# Reading a minibinder interface on a CBM1 domain-containing protein

A tyrosine on a strand of the target offers a binder two things at once: a flat ring to lie against and a hydroxyl to hydrogen-bond with. It is one of several at our site on a CBM1 domain-containing protein from Laetiporus sulphureus 93-53. All structures and binding effects here are computed, not measured.

The target: MTTFSTFVRTALVLVFVAQKAVAYRCYCVYPDGGSANTVSEICCVQTGGEWEGPTYCNVGADFGSFSRCCTDPSEGRENYHDSCYA

The starting design, a 92-residue minibinder: GVVLTRAELRALAAQVSDDDLDADYILHVDEAPRGPVSLNSPPFGAVALRVDRELRRQGPVYPDDQEFEIDAERIGENVRGRPVYEVYVRVV

Backbone model:
Amino acid sequence: MTTFSTFVRTALVLVFVAQKAVAYRCYCVYPDGGSANTVSEICCVQTGGEWEGPTYCNVGADFGSFSRCCTDPSEGRENYHDSCYA
Amino acid sequence: GVVLTRAELRALAAQVSDDDLDADYILHVDEAPRGPVSLNSPPFGAVALRVDRELRRQGPVYPDDQEFEIDAERIGENVRGRPVYEVYVRVV
């Protein structure tokens, strides 16, 4: 095992880990396009985000769980959507 | 910001076409904007529609001559490519 190969692997891991972590701010949206603040807070808590009320959930890099909560058909939200931005 | 009456908001909201609905809006009632913005930065009718809907959702019935100061700012695009606007609404 060469020292050079170890440095390349470490550098690739560091670059991958040191990639700028994109922190998304997200909220749930009613079918009519308005911000659904109560649903956003519920989904923020359920997915472990940081609630930055009255509107935003800071979900970090992974907004998928938050998005699925916003649009959860078992809650009658199949026509909602999420809005996430960096 | 732009000052509109409740009646003017309702009238502008009624003029919105489906093409004006392709953006997301974050509404801040009784919050100051971060800086000066104008209603004309986002689609004017779409802002009025979102404000009209939010005022209806909140429940208080405002007289037709109640004035609101509205400021809007485009803050970027969401991950789906839709413009996102922050909108500040104050009772004047």

Each candidate edits the best design so far and is compared with it. Edited positions always belong to the binder.

## 1. Positions 31, 50 and 86

The edits are E to K at position 31, R to F at position 50 and E to Q at position 86. According to the prediction, this candidate binds about as well as the starting design, which stays.

Originally, loop residue E31 grazes target P54, helical R50 rests against target G33, and strand residue E86 hydrogen-bonds to target Y56. The candidate cannot be placed reliably, so contacts do not explain the tie.

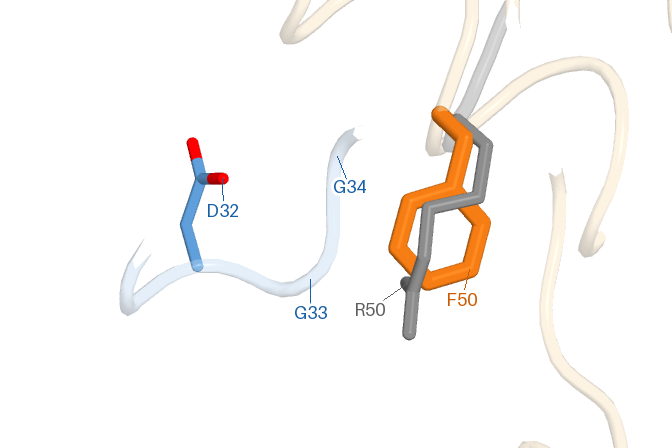
R to F at position 50 near target D32, G33 and G34, with the old side chain gray, the new orange and target residues blue. Dashes in these pictures mark polar contacts in a single prediction; some don't hold up in repeat predictions, and the text doesn't count them.

## 2. Positions 25, 28 and 84

Grafting on Y to Q at position 25, H to P at position 28 and V to R at position 84 is predicted to loosen the binder's grip.

All three strand residues touch the target only lightly, and the candidate's placement is uncertain. Proline lacks a backbone NH and may disrupt its strand, but we cannot separate the edits.

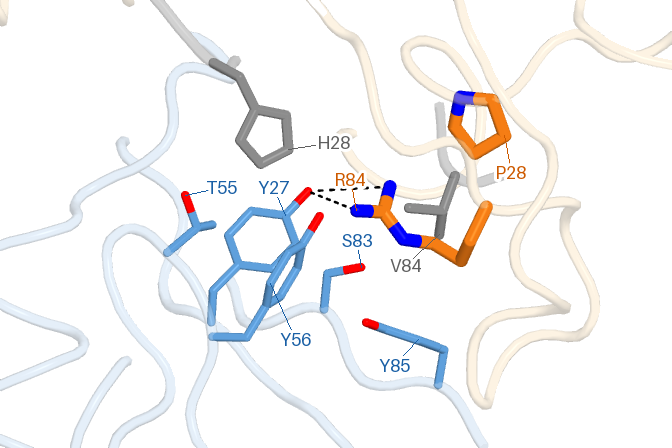
V to R at position 84 and H to P at position 28, with target Y27, T55 and S83.

## 3. Positions 28 and 50

With H to N at position 28 and R to V at position 50, the modelled hold tightens. Both edits carry forward.

Binder N28 skims target P54 and T55, where histidine skimmed only T55, and V50 makes less contact with target G33 than arginine did. The binder's L27 backbone gains a hydrogen bond to target S35. Smaller side chains may let the backbones settle together, though neither edit is tested alone.

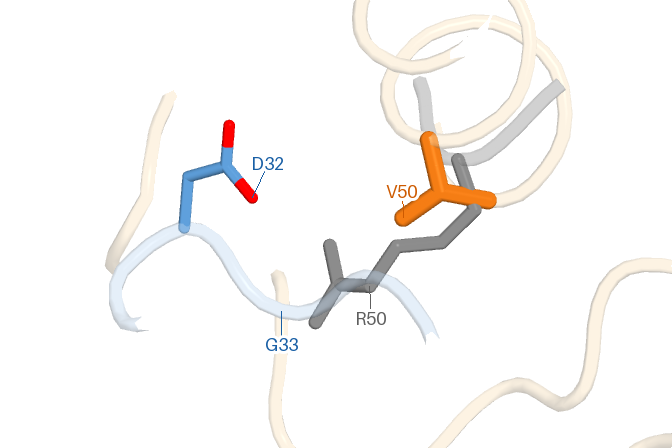
R to V at position 50, beside target D32 and G33.

## 4. Positions 25 and 71

Following Y to L at position 25 and D to F at position 71, predicted affinity decreases.

Both are strand positions. Binder Y25 brushes target Y27 and the G33 to S35 loop, while D71 has no lasting contact. No dependable pose emerges, and these sparse contacts do not explain the loss.

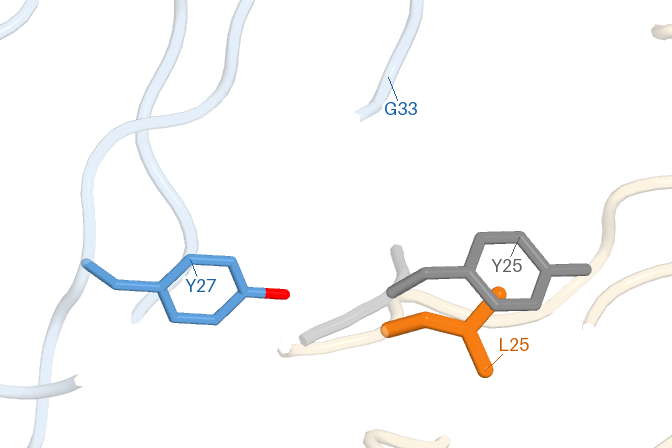
Y to L at position 25, near target Y27 and G33.

## 5. Positions 27, 57 and 77

This candidate carries L to V at position 27, R to K at position 57 and E to D at position 77. The best design so far is by far the better predicted binder of the two.

The binder's L27 backbone bonds to target S35 and N37, helical R57 lies against target Y30 and salt-bridges target D32, and strand residue E77 grazes target Y85. The new pose is unresolved. Lysine keeps the charge but lacks arginine's flat, multi-donor tip, one possible cost.

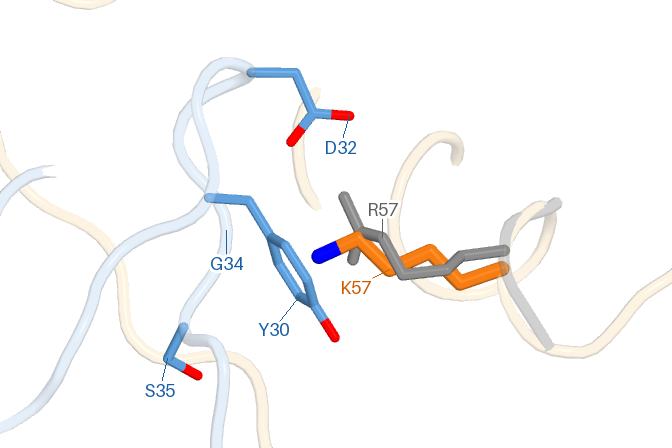
R to K at position 57, overlaid on the earlier pose with target Y30 and D32.

## 6. Positions 53, 75 and 77

With R to T at position 53, I to K at position 75 and E to K at position 77, the candidate is expected to lose much affinity.

The binder's helical R53 hydrogen-bonds to the backbone of target D32, and I75, on a strand, rests on target Y85. Threonine may fall short of the first, and lysine brings charge to the second, but no reliable pose confirms either idea.

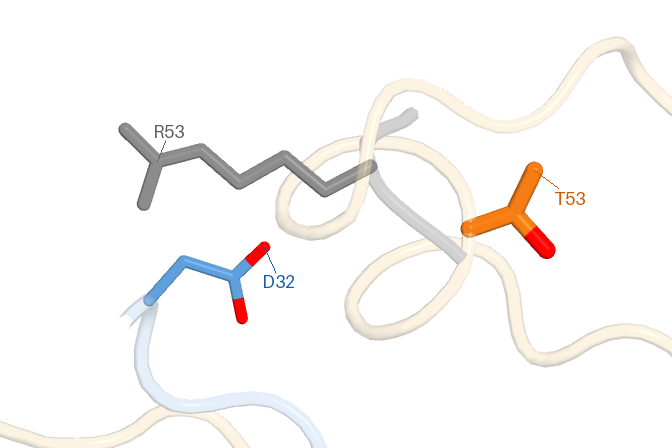
R to T at position 53, beside target D32.

## 7. Positions 26, 52 and 80

The edits are I to E at position 26, D to L at position 52 and R to D at position 80. The prediction has this candidate binding far worse.

Binder I26 sits on a strand against target Y27, T55 and Y56, loop residue R80 salt-bridges target D82, and helical D52 makes no steady contact. The candidate's pose is uncertain. Putting one acid among rings and another opposite an aspartate could each be costly.

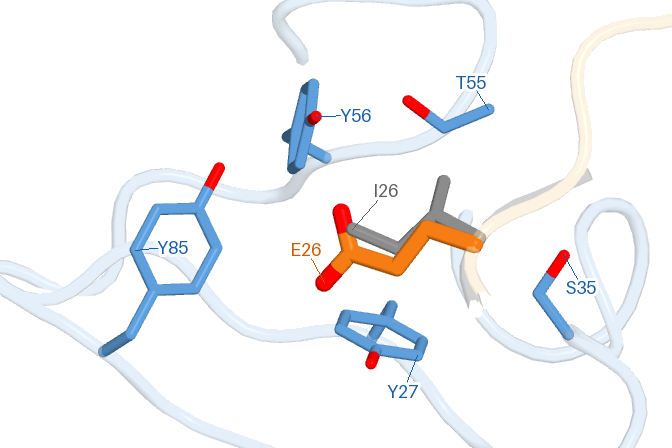
I to E at position 26, overlaid on the earlier pose with target Y27, T55 and Y56.

## 8. Position 78

Introducing N to Q at position 78 greatly loosens the predicted grip.

The binder's strand residue N78 hydrogen-bonds to target S83. Glutamine offers the same amide one carbon farther out, yet yields no trustworthy pose. Since this edit stands alone, we can infer that reach matters here.

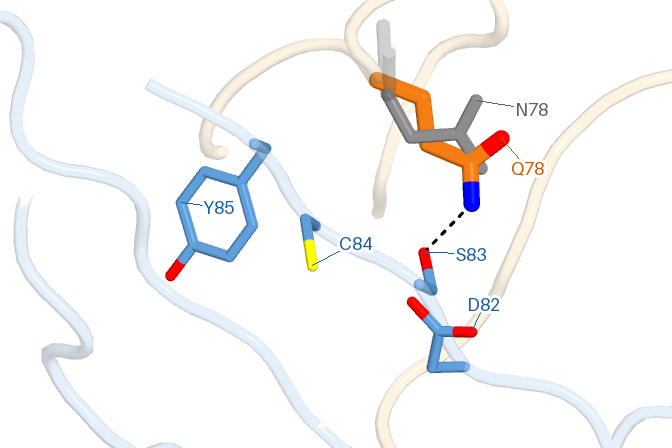
N to Q at position 78, near target S83 and C84.

## 9. Position 75

With I to L at position 75, the computed hold is essentially unchanged, and isoleucine stays.

Both side chains lie against target Y85. The ring seems to accept a nonpolar partner with either branching pattern.

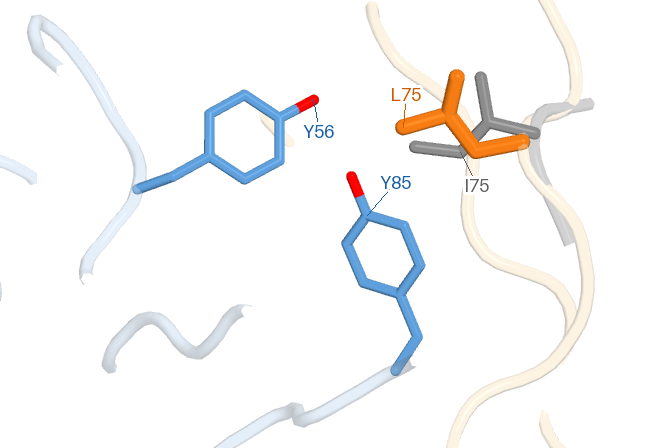
I to L at position 75, with target Y56 and Y85.

## 10. Positions 53, 77 and 86

After R to Y at position 53, E to L at position 77 and E to F at position 86, predicted affinity falls.

Binder E77 and E86 only graze target Y85 and Y56 at this stage, whereas R53 bonds to the target's D32 backbone. Losing a long, positive donor beside that acidic residue is a plausible cause, though the new arrangement is undetermined.

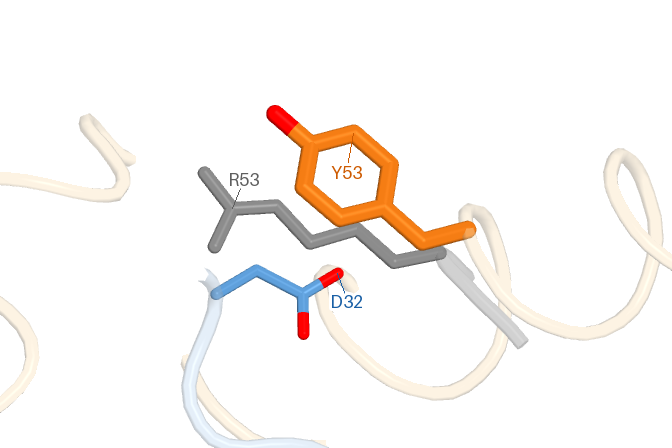
R to Y at position 53, beside target D32.

## 11. Position 78

Between the candidate with N to M at position 78 and the best design so far, the prediction strongly favors the latter.

Methionine is longer and has no amide to bond with target S83. As with glutamine, no credible pose results, suggesting a need for a short polar group.

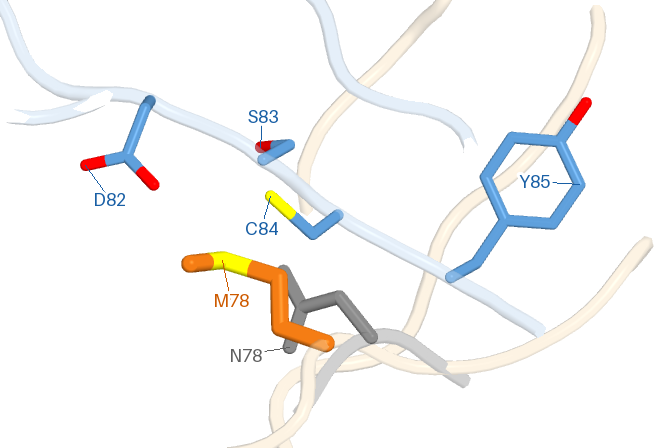
N to M at position 78, near target S83 and C84.

## 12. Positions 26, 38 and 75

The candidate with I to L at position 26, S to D at position 38 and I to V at position 75 is predicted to gain affinity. All three carry forward.

Binder L26 keeps target Y27 and T55 but leaves Y56, V75 still meets target Y85, and loop position 38 remains without steady contact. Elsewhere, binder E31 settles against target P54, while binder V79 loses its packing against target C84. These exchanges do not clearly explain the gain.

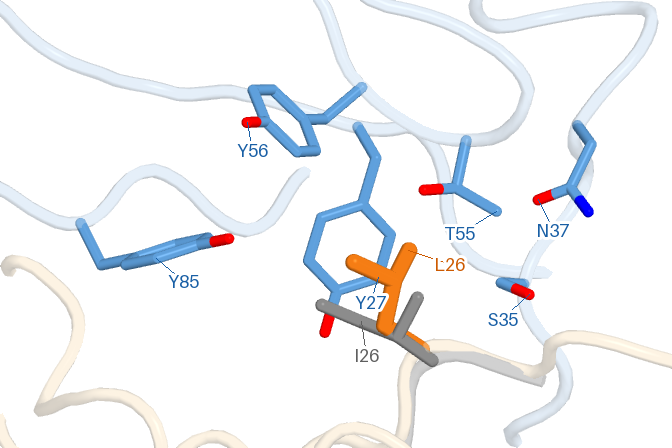
I to L at position 26, among target Y27, T55 and Y56.

## 13. Positions 77 and 78

The edits are E to P at position 77 and N to T at position 78. By the prediction, this candidate binds much more weakly.

Its placement is unclear. Threonine is polar but may not reproduce asparagine's bond to target S83, and proline may distort the strand where binder E77 grazes target Y85.

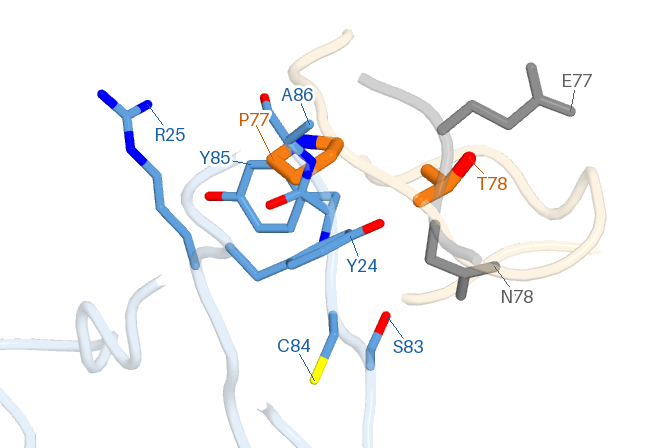
N to T at position 78 and E to P at position 77, overlaid on the earlier pose with target S83 and Y85.

## 14. Positions 26 and 77

Adding L to H at position 26 and E to I at position 77 leaves the modelled grip about the same, so neither is kept.

Binder H26 retains target Y27 and T55, reaches Y56, and hydrogen-bonds to T55, including its backbone. Binder I77 still only skims target Y85. The binder also gains a Y25 backbone bond to target S35 and regains V79 against target C84, but loses the L27 bond to target N37 and V84's contact with target Y27. Gains and losses may cancel.

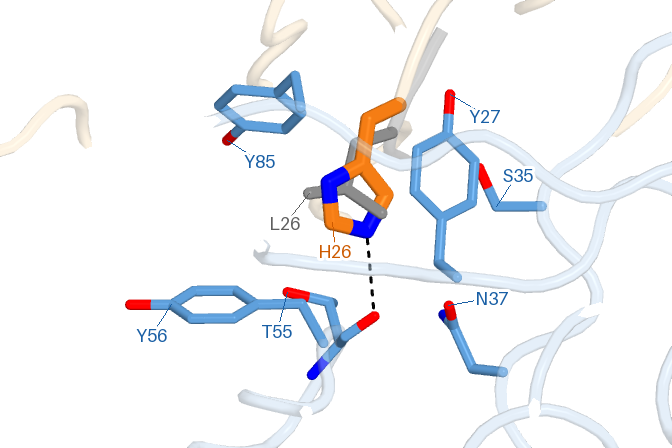
L to H at position 26, among target Y27, T55 and Y56.

## 15. Positions 50, 75 and 78

With V to S at position 50, V to A at position 75 and N to K at position 78, the predicted hold loosens sharply.

Binder V50 only brushes target G33, but alanine offers target Y85 less surface, and lysine may overshoot target S83. No firm pose emerges. The earlier single edits make position 78 the leading suspect.

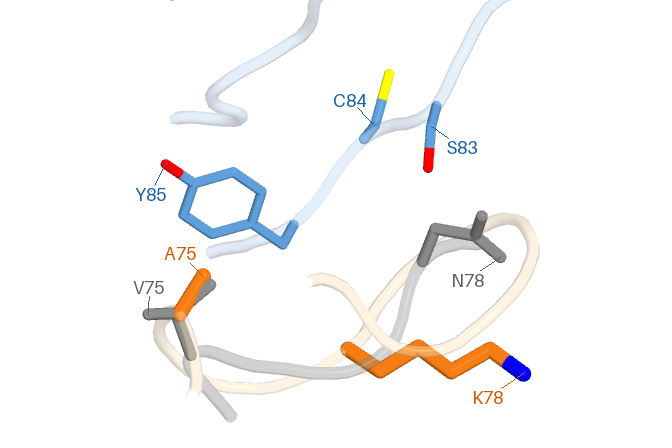
N to K at position 78 and V to A at position 75, with target S83 and Y85.

## 16. Position 78

Following N to Y at position 78, computed affinity drops steeply.

Tyrosine can hydrogen-bond, but its hydroxyl sits beyond a bulky ring, probably misplaced for target S83. Again the binder finds no convincing pose.

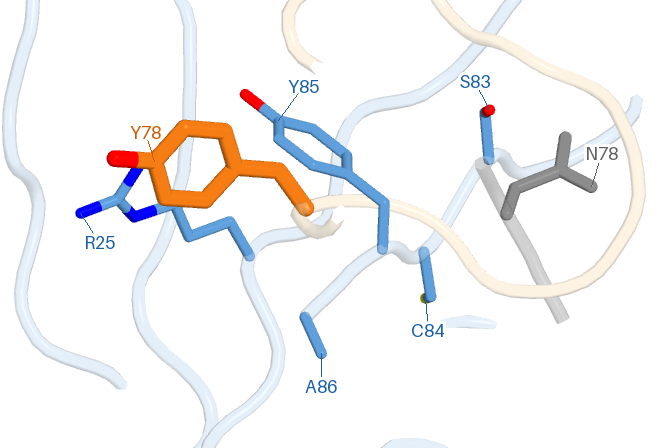
N to Y at position 78, overlaid on the earlier pose with target S83 and Y85.

## 17. Positions 26 and 34

This candidate has L to Y at position 26 and R to T at position 34. The best design so far is predicted to be much the stronger binder.

Binder L26 fits against target Y27 and T55, while loop residue R34 skims target E52 to P54 and Y56. Histidine's ring is tolerated at position 26, so tyrosine may simply be too large. With the pose unresolved, the loop edit could equally be responsible.

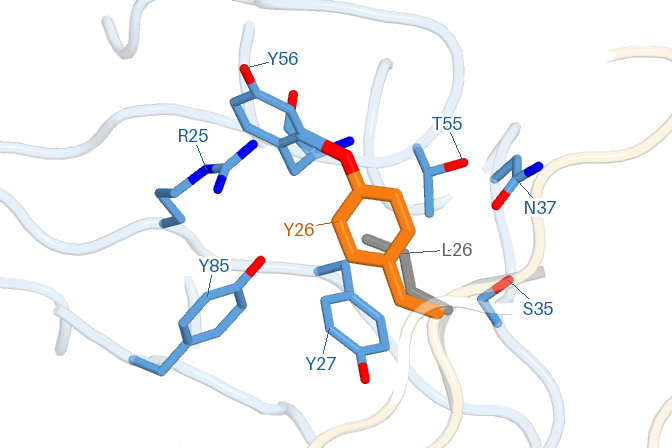
L to Y at position 26, among target Y27, T55 and Y56.

## 18. Positions 24, 27 and 79

Given D to Q at position 24, L to V at position 27 and V to A at position 79, the candidate is expected to lose affinity heavily.

The binder's strand residue D24 hydrogen-bonds to target H81 and S83, and its L27 backbone to target S35 and N37. Its loop residue V79 nestles against target Y24 and F63 and pairs backbones with target C84. Alanine would cover those rings poorly, but the candidate has no reliable pose and changes all three contact regions together.

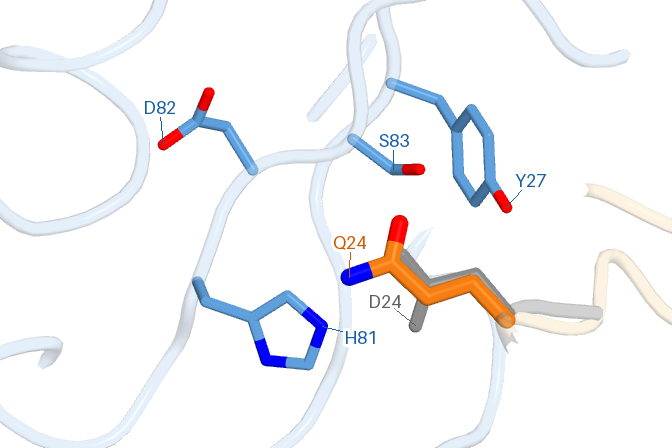
D to Q at position 24, overlaid on the earlier pose with target H81 and S83.

## 19. Position 31

The edit is E to S at position 31. According to the prediction, this candidate binds far better, and it is kept.

Binder E31 rests against target P54, whereas serine makes no steady contact. Binder D24 shifts from target S83 to hydrogen-bond and pack with target Y27, binder Y25 pairs backbones with target S35, and binder R80 loses its salt bridge to target D82. Shortening the loop side chain and removing its charge perhaps lets the neighboring strand seat better.

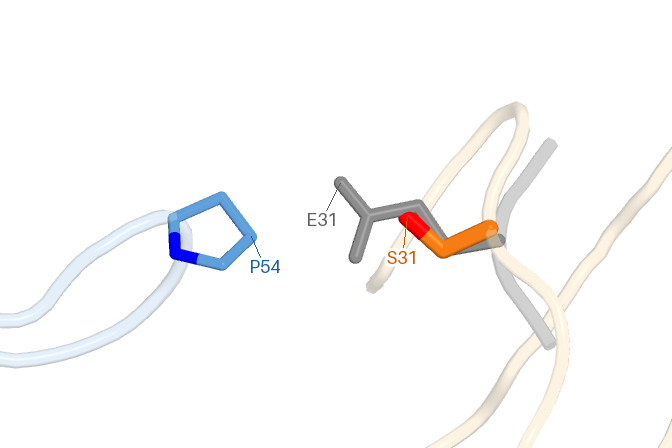
E to S at position 31, beside target P54.

## What the target favors

Candidate 19 is the best overall, predicted to bind far better than the start through a confidently modelled interface. It carries L26, N28, S31, D38, V50 and V75.

Its sequence: GVVLTRAELRALAAQVSDDDLDADYLLNVDSAPRGPVDLNSPPFGAVALVVDRELRRQGPVYPDDQEFEIDAERVGENVRGRPVYEVYVRVV

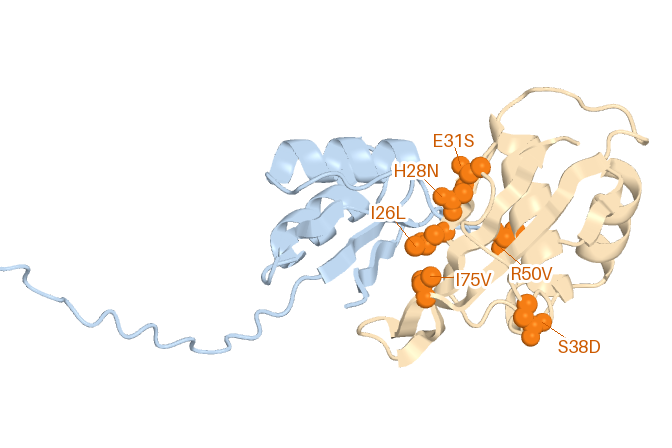
The final complex, with the target pale blue, the binder pale orange and side chains that differ from the start as orange spheres.

The predictions favor asparagine at binder position 78, hydrogen-bonded to target Y27 and S83. Every candidate replacing it fares far worse, three through that edit alone. They also favor medium-sized side chains against the target's rings: leucine at 26 on Y27, T55 and Y85, with histidine tolerated; an aliphatic residue at 75 on Y85; and valine at 79 on Y24 and F63.

Backbone bonds join binder Y25 and L27 to target S35, L27 to target N37, and V79 to target C84. Binder D24 bonds to target Y27, and binder R53 and R57 engage target D32, though the value of these residues is never isolated.

At position 31, the predictions favor small, neutral serine over glutamate despite the lost contact. They discourage longer or bulkier residues at 78 and, less certainly because edits come in groups, proline in the contacting strands, charge at 26 or 75, and replacing arginine at 53 or 57.